Minibinder substitutions against a formylmethanofuran dehydrogenase subunit E domain-containing protein

The target was the formylmethanofuran dehydrogenase subunit E domain-containing protein from unclassified Candidatus Bathyarchaeota.

Target sequence: MQTIISKKLLEDAVRLHGHLGPFLVLGMRMSLRAKKILGEKPQKCEVETISSKPFLCVADGIKAVIGNDAVIVREGNGLSAKFSKADSKEVIVRVKKALVEKYAEGPWEKSEEYAYEVIQSDDEQLFEQSI

Starting binder sequence: SEEEEREKIEQYYFARLVVAIIRLENKAKAKGNQELLALVEETLEEYRTAKAADDFKSTVLKFEKAAKEATTAEEIRKLLEEILAYLEANQ

The predicted pose of the binder on its target:
Amino acid sequence: MQTIISKKLLEDAVRLHGHLGPFLVLGMRMSLRAKKILGEKPQKCEVETISSKPFLCVADGIKAVIGNDAVIVREGNGLSAKFSKADSKEVIVRVKKALVEKYAEGPWEKSEEYAYEVIQSDDEQLFEQSI
Amino acid sequence: SEEEEREKIEQYYFARLVVAIIRLENKAKAKGNQELLALVEETLEEYRTAKAADDFKSTVLKFEKAAKEATTAEEIRKLLEEILAYLEANQ
Repeated sequence: MQTIISKKLLEDAVRLHGHLGPFLVLGMRMSLRAKKILGEKPQKCEVETISSKPFLCVADGIKAVIGNDAVIVREGNGLSAKFSKADSKEVIVRVKKALVEKYAEGPWEKSEEYAYEVIQSDDEQLFEQSI
Repeated sequence: SEEEEREKIEQYYFARLVVAIIRLENKAKAKGNQELLALVEETLEEYRTAKAADDFKSTVLKFEKAAKEATTAEEIRKLLEEILAYLEANQ
């Protein structure tokens, strides 16, 4: 089942961030997947990614879904995030390494095209399975 | 299912449409034009409730191209009015 980004959510994220790019959408999709798994909106998120553009755009996508004060960014490789709710239940969402590389290494002129690709992708195309 | 595929296609084109509207908003902000910004907000109100029509794909692509090309306040106003009218007609 594909996750639908609502018209309002996409509007808010793009207006806040200033442009539409793949990492912005990945942040929204990671959060929506975590919400689905946890059964409610996560209260906190710790993101592990490279602390530079364009990877930091993922944080804005997550903030659009779960709130500004709820997101901490930590240095790491790849792109993953740990989402948690008040009762300490948590889930880790990891973006496929090949996808992160494709979007980070691609030309900036393709940013909107890549974002639309993420919007149309299923969770299985975007995210690694947990072990 | 056929319903899920239709929703995916509609989501894709609605995403392109809102980006086009926000592109016009950014241009209006750069000009400091409050009348255009008010028109953007009115357009976004209709966007939130609009439905996809039979001509949705081709119409959105037309709007996207025009939004990228618009440079003057008059061009931006005319395009926003056209988008708004289209959305009002397809609720």

All structures and binding effects described here were computed, and none was measured.

Trial 1 looked at V to K at position 19 and E to Y at position 25, both in the binder's first helix. The predicted call was greatly reduced binding. K19 kept valine's contact with target L20 and added a salt bridge to target E112, while Y25 lay against target R15 without the glutamate's salt bridge. Placing a charge beside a leucine or losing that ion pair may have been costly. The starting sequence remained the working design.

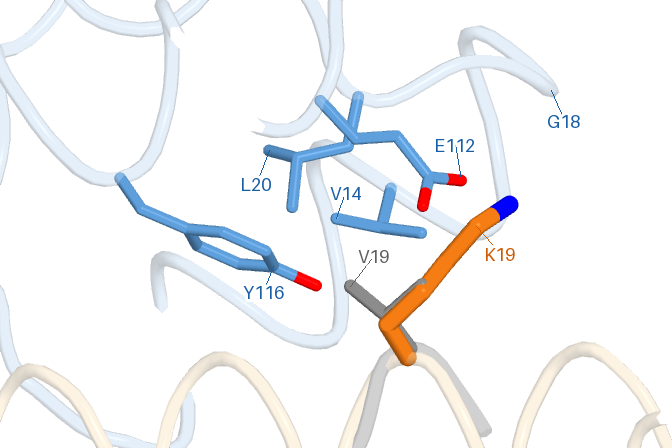
V to K at position 19, with the old side chain gray, the new one orange, and target V14, L20, E112 and Y116 blue. Dashes in these pictures mark polar contacts in a single prediction; the text follows the consensus of the predictions, so the two can differ.

After K to N at position 8 and A to Q at position 50 in trial 2, the binder was predicted to bind more loosely. N8 stayed against target Q2, adding a hydrogen bond there and a contact with target Q120. Loop position 50 held target K7 through its backbone with either side chain. Binder Y47 lost its hydrogen bond to the backbone of target K7, but the contacts gave no clear cause.

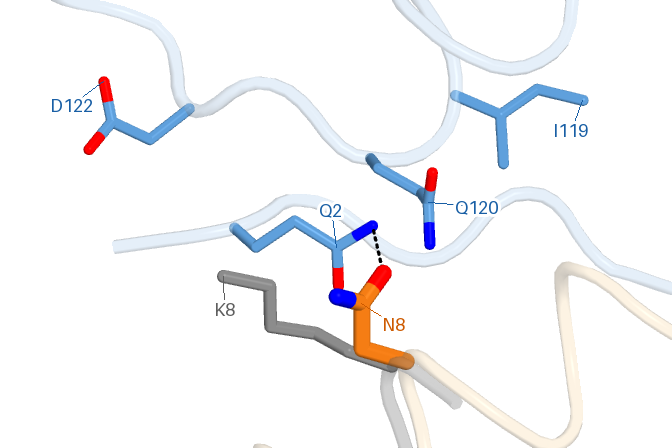
K to N at position 8, with target Q2, Q120 and D122.

Swapping in A to L at position 15 and V to M at position 19 in trial 3 left a much weaker predicted binder. A15 had rested on target Y116 and V19 on target L20, but the variant could not be placed reliably on the target. Two larger side chains on one helix face may have been too bulky to fit.

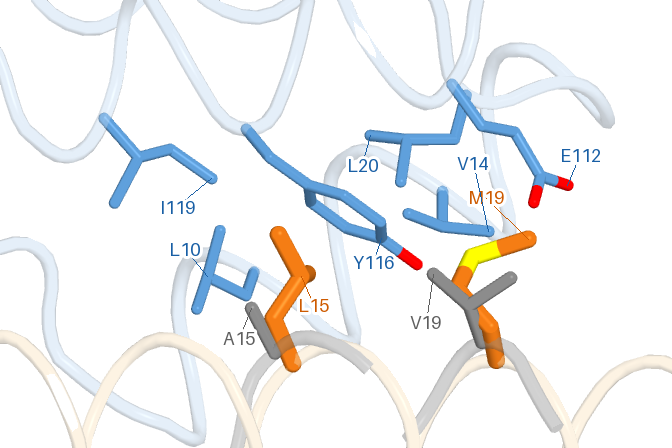
A to L at position 15 and V to M at position 19, with target L10, L20 and Y116.

Trial 4 looked at I to V at position 22 and E to D at position 64, and the prediction was enhanced binding. I22 had touched target V14 and R15, whereas the smaller valine touched only V14. In the third helix, E64 had grazed target Y116, and D64 made no lasting contact. Valine may have fitted more comfortably, though it was not tested alone. Both substitutions entered the working design.

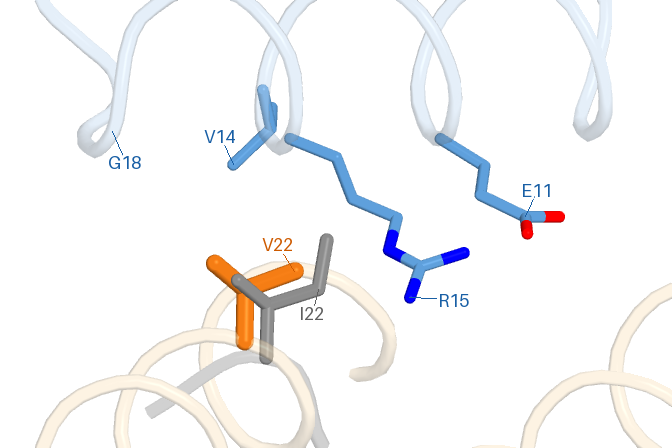
I to V at position 22, with target V14 and R15.

After Q to N at position 11 and Y to W at position 47 in trial 5, binding was expected to be looser. Q11 had contacted target I4, I5 and I119 and hydrogen-bonded to the I5 backbone, while N11 kept only I4. In the second helix, W47 reached target E11 but lacked tyrosine's hydrogen bond to the backbone of target K7. Binder R48 also lost its backbone bond to that lysine, so either site could have contributed.

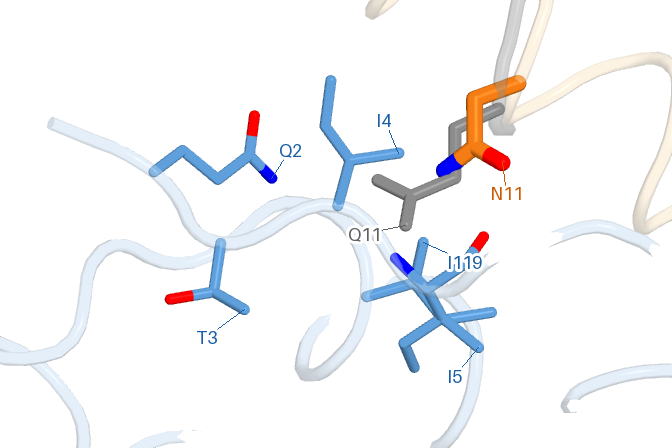
Q to N at position 11, with target I4, I5 and I119.

Swapping in Y to N at position 12 and L to D at position 44 in trial 6 gave a weaker binder by prediction. N12 traded ring packing against target Y116 for hydrogen bonds to its backbone and to target Q120. L44 had lain against target E11 and R15, and D44 paired with that arginine while binder E41 lost its own bridge to it. Repulsion between D44 and target E11 may have contributed.

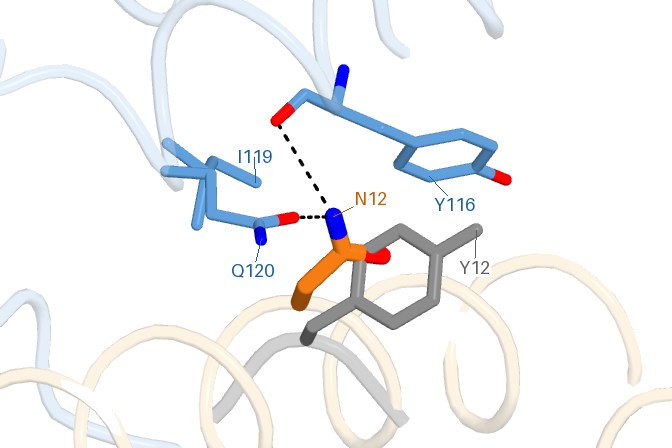
Y to N at position 12, with target Y116, I119 and Q120.

Trial 7 looked at V to A at position 19, and the predicted call was essentially no change in binding. Alanine still reached target L20, suggesting that a small nonpolar side chain was enough there. The working design kept valine.

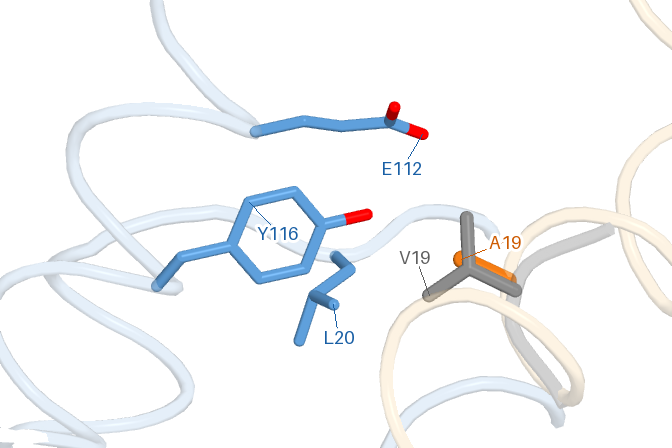
V to A at position 19, with target L20, E112 and Y116.

After Q to W at position 11 and K to R at position 68 in trial 8, the binder was modelled as binding more loosely. W11 lay along target I5, S6 and K7, giving up target I4, I119 and the backbone hydrogen bond to I5. R68 turned a glancing contact with target E112 into a salt bridge, which apparently did not make up for those losses.

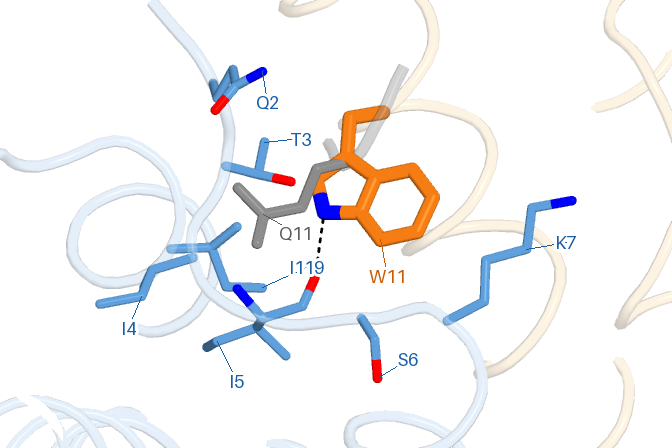
Q to W at position 11, with target I4, I5, S6, K7 and I119.

Swapping in L to K at position 44 and T to I at position 49 in trial 9 was predicted to leave a far weaker binder. K44 still lay against target E11 and R15 but brought a positive charge close to the arginine, which lost its salt bridge to binder E25. Position 49 only brushed target K7 in either form, so disruption around the arginine was a plausible cause.

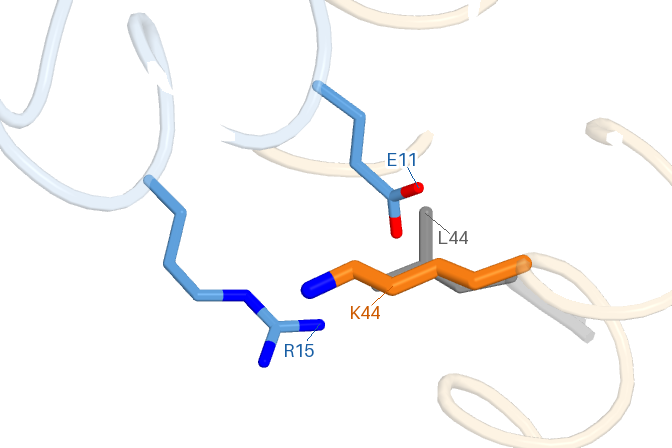
L to K at position 44, with target E11 and R15.

Trial 10 looked at Y to E at position 12 and T to K at position 71, and computed binding stayed about level. E12 kept tyrosine's contacts with target Y116 and Q120 and hydrogen-bonded to the latter, suggesting that the ring was dispensable. Loop position 71 had no stable target contact before or after. Neither substitution was kept.

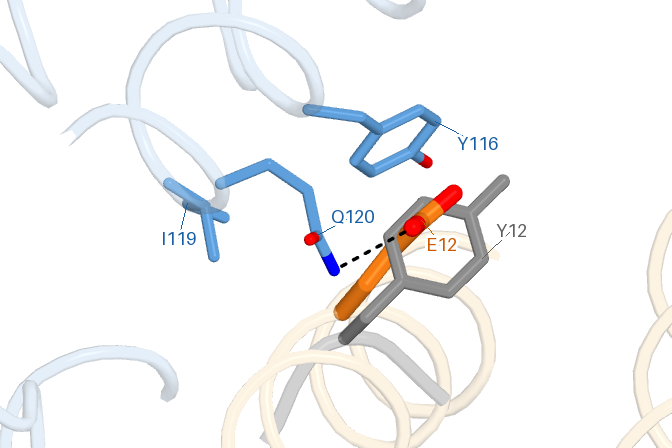
Y to E at position 12, with target Y116, I119 and Q120.

After L to T at position 44 in trial 11, the binder was predicted to bind much more loosely. Threonine replaced leucine's packing against target E11 and R15 with a hydrogen bond to the arginine, which lost its salt bridge to binder E41. Threonine's branching next to the backbone also suits helices poorly and may have added to the cost.

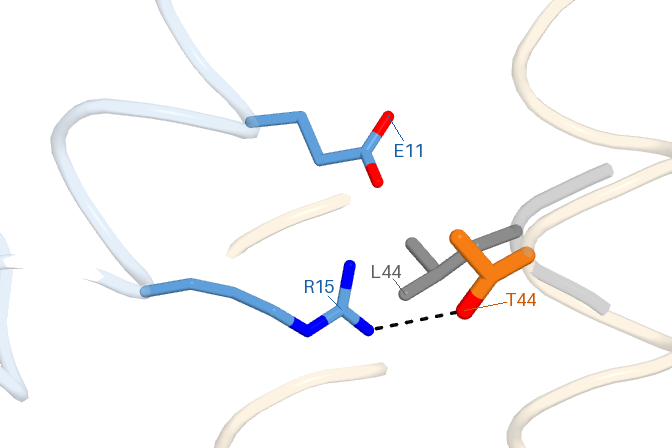
L to T at position 44, with target E11 and R15.

Swapping in Q to N at position 11 and Y to A at position 12 in trial 12 left a stronger predicted binder. Unlike in trial 5, N11 held target I4, I119 and the hydrogen bond to the I5 backbone. A12 sat against target I119 and Q120, where tyrosine had met Y116 and Q120. Binder R16 gained a salt bridge to target E113, and binder V19 reached target V14. The two smaller residues together may have let the helix settle closer, and both joined the working design.

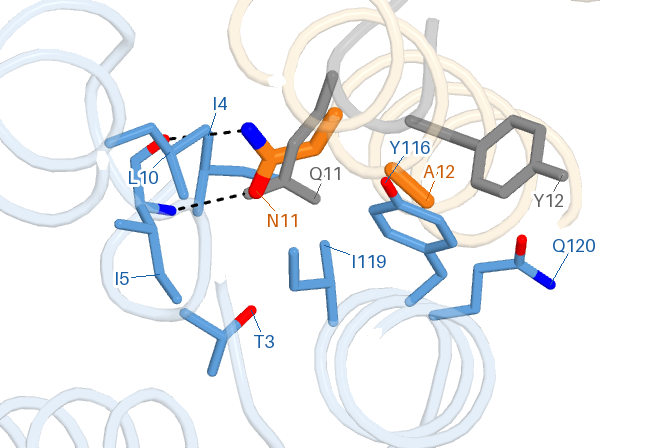
Q to N at position 11 and Y to A at position 12, with target I4, I5, Y116, I119 and Q120.

Trial 13 looked at R to F at position 16 and R to N at position 23. The predicted call was reduced binding. F16 kept the contact with target Y116 but could not pair with target E113, and N23 lost the salt bridge to target E112. Binder K68 picked up that glutamate, yet the acidic patch seemed better served by the arginines.

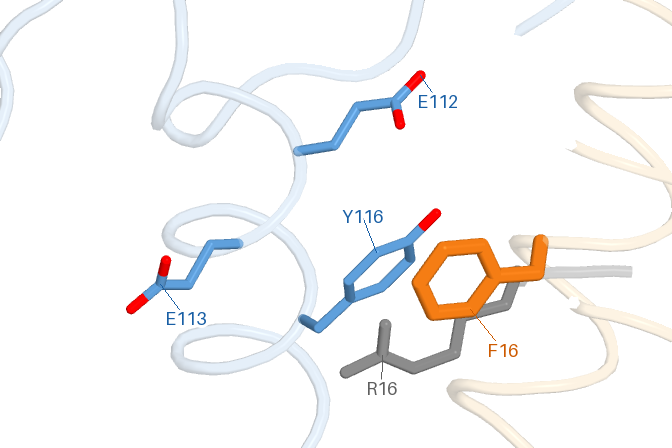
R to F at position 16, with target E112, E113 and Y116.

After N to E at position 11 and E to W at position 41 in trial 14, binding was expected to be far looser. Binder E11 preserved asparagine's contacts and added packing against target I5, while W41 lost the salt bridge to target R15 and found no other partner. The missing ion pair, a charge among the target's isoleucines, or both could have been responsible.

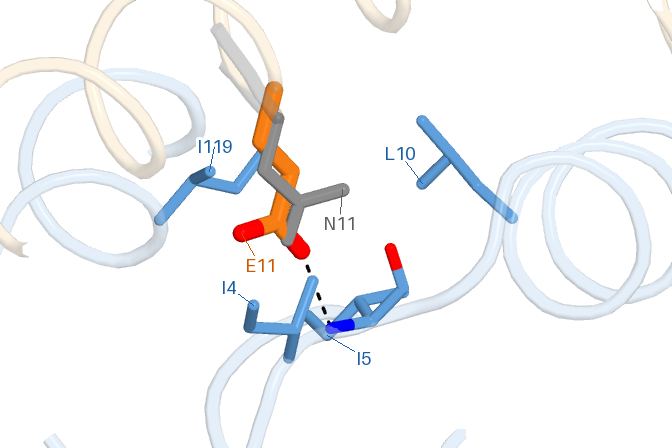
N to E at position 11, with target I4, I5 and I119.

Swapping in L to S at position 44 and T to G at position 49 in trial 15 left an about equally good binder by prediction. S44 exchanged leucine's packing for a hydrogen bond to target R15, which lost its bridge to binder E41 but gained packing from binder E25. G49, like threonine, only skimmed target K7. The contacts did not clearly explain why serine fared better than T44, and the surrounding sequence also differed. The working design was unchanged.

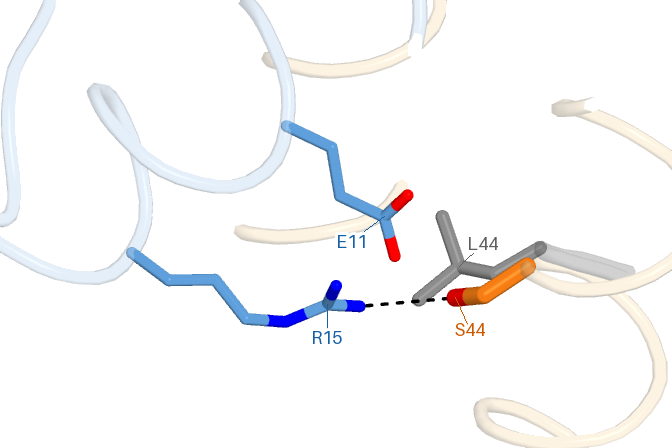
L to S at position 44, with target E11 and R15.

Trial 16 looked at V to K at position 18 and R to H at position 23, and the prediction was sharply reduced binding. V18 had nestled against target L10 and E11, and R23 had paired with target E112. No dependable model of the new complex emerged, so a buried lysine charge and a lost salt bridge remained only possible explanations.

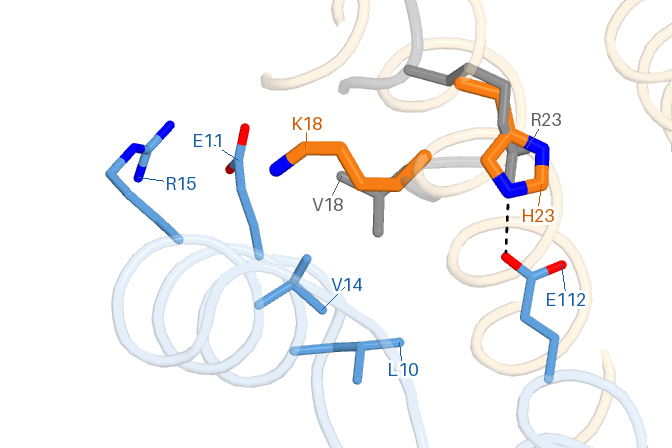
V to K at position 18 and R to H at position 23, with target L10, E11 and E112.

After E to W at position 4 in trial 17, the binder was predicted to bind much as before. The glutamate had made no persistent contact, whereas tryptophan touched target Q2, and binder K8 gained a hydrogen bond to the backbone of target Q120. These additions at the interface edge apparently counted for little, and the substitution was dropped.

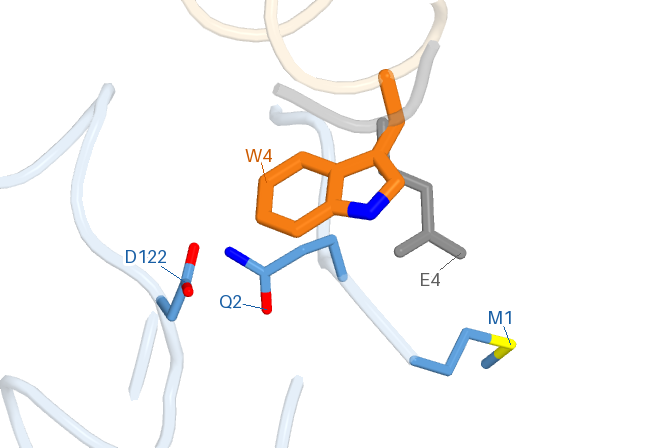
E to W at position 4, with target M1, Q2 and D122.

Swapping in D to E at position 64 in trial 18 was predicted to leave a stronger binder. D64 had lacked a stable contact, and E64 came near the like-charged target E113, so the contacts did not explain the gain. The substitution restored the starting residue and entered the working design.

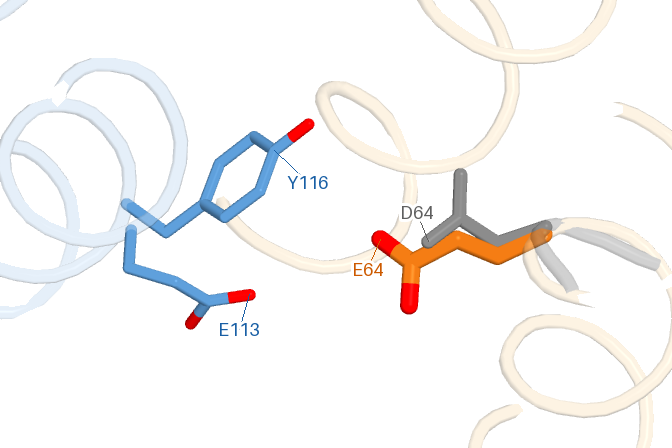
D to E at position 64, with target E113 and Y116.

Trial 19 looked at K to Y at position 8 and Y to Q at position 47. The predicted call was greatly reduced binding. Y8 added hydrogen bonds to target T3 and packing against target I4 but forfeited lysine's salt bridge to target D122. Q47 kept its backbone bond to target K7 without the ring's packing, and binder V18 lost target L10. The losses seemed to outweigh the new contacts.

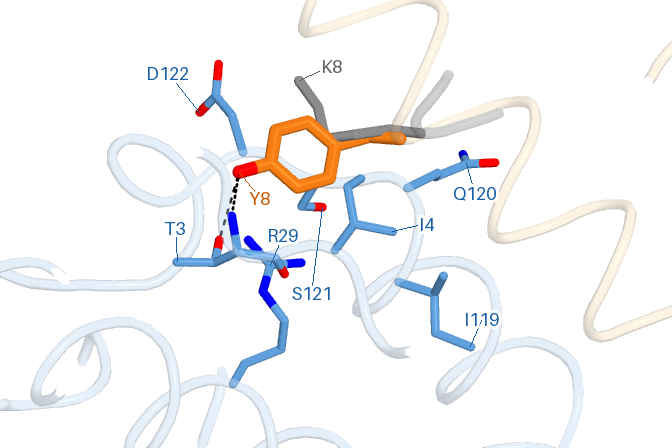
K to Y at position 8, with target T3, I4, Q120, S121 and D122.

The best design overall was the working design from trial 18, predicted to bind far better than the start and modelled with a confident interface. It carried Q to N at position 11, Y to A at position 12 and I to V at position 22.

Final binder sequence: SEEEEREKIENAYFARLVVAIVRLENKAKAKGNQELLALVEETLEEYRTAKAADDFKSTVLKFEKAAKEATTAEEIRKLLEEILAYLEANQ

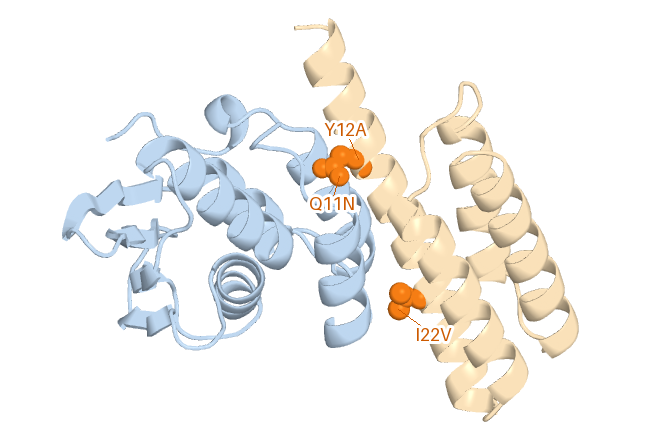
The final complex, with the target pale blue, the binder pale orange and side chains that differ from the start as orange spheres.

The predictions favored a compact, largely nonpolar face on the binder's first helix, with A12 and A15 against target Y116, V18 against target L10, V19 (or alanine) against target L20, and V22 against target V14. Alongside A12, the neutral amide of N11 suited the backbone of target I5. Complementary charges surrounded this face: binder K8, R16 and R23 met target D122, E113 and E112, binder E25 and E41 met target R15, and binder R48 met target E11. On the second helix, the best design kept Y47 against target K7 and L44 against target E11 and R15, although S44 was tolerated together with G49.

The predictions disfavored threonine at binder position 44. Less certainly, because the substitutions came in pairs, they argued against extra bulk at 11, 15 and 19, charges at 11, 18, 19 and 44, replacing Y47, and giving up the salt bridges around the nonpolar face.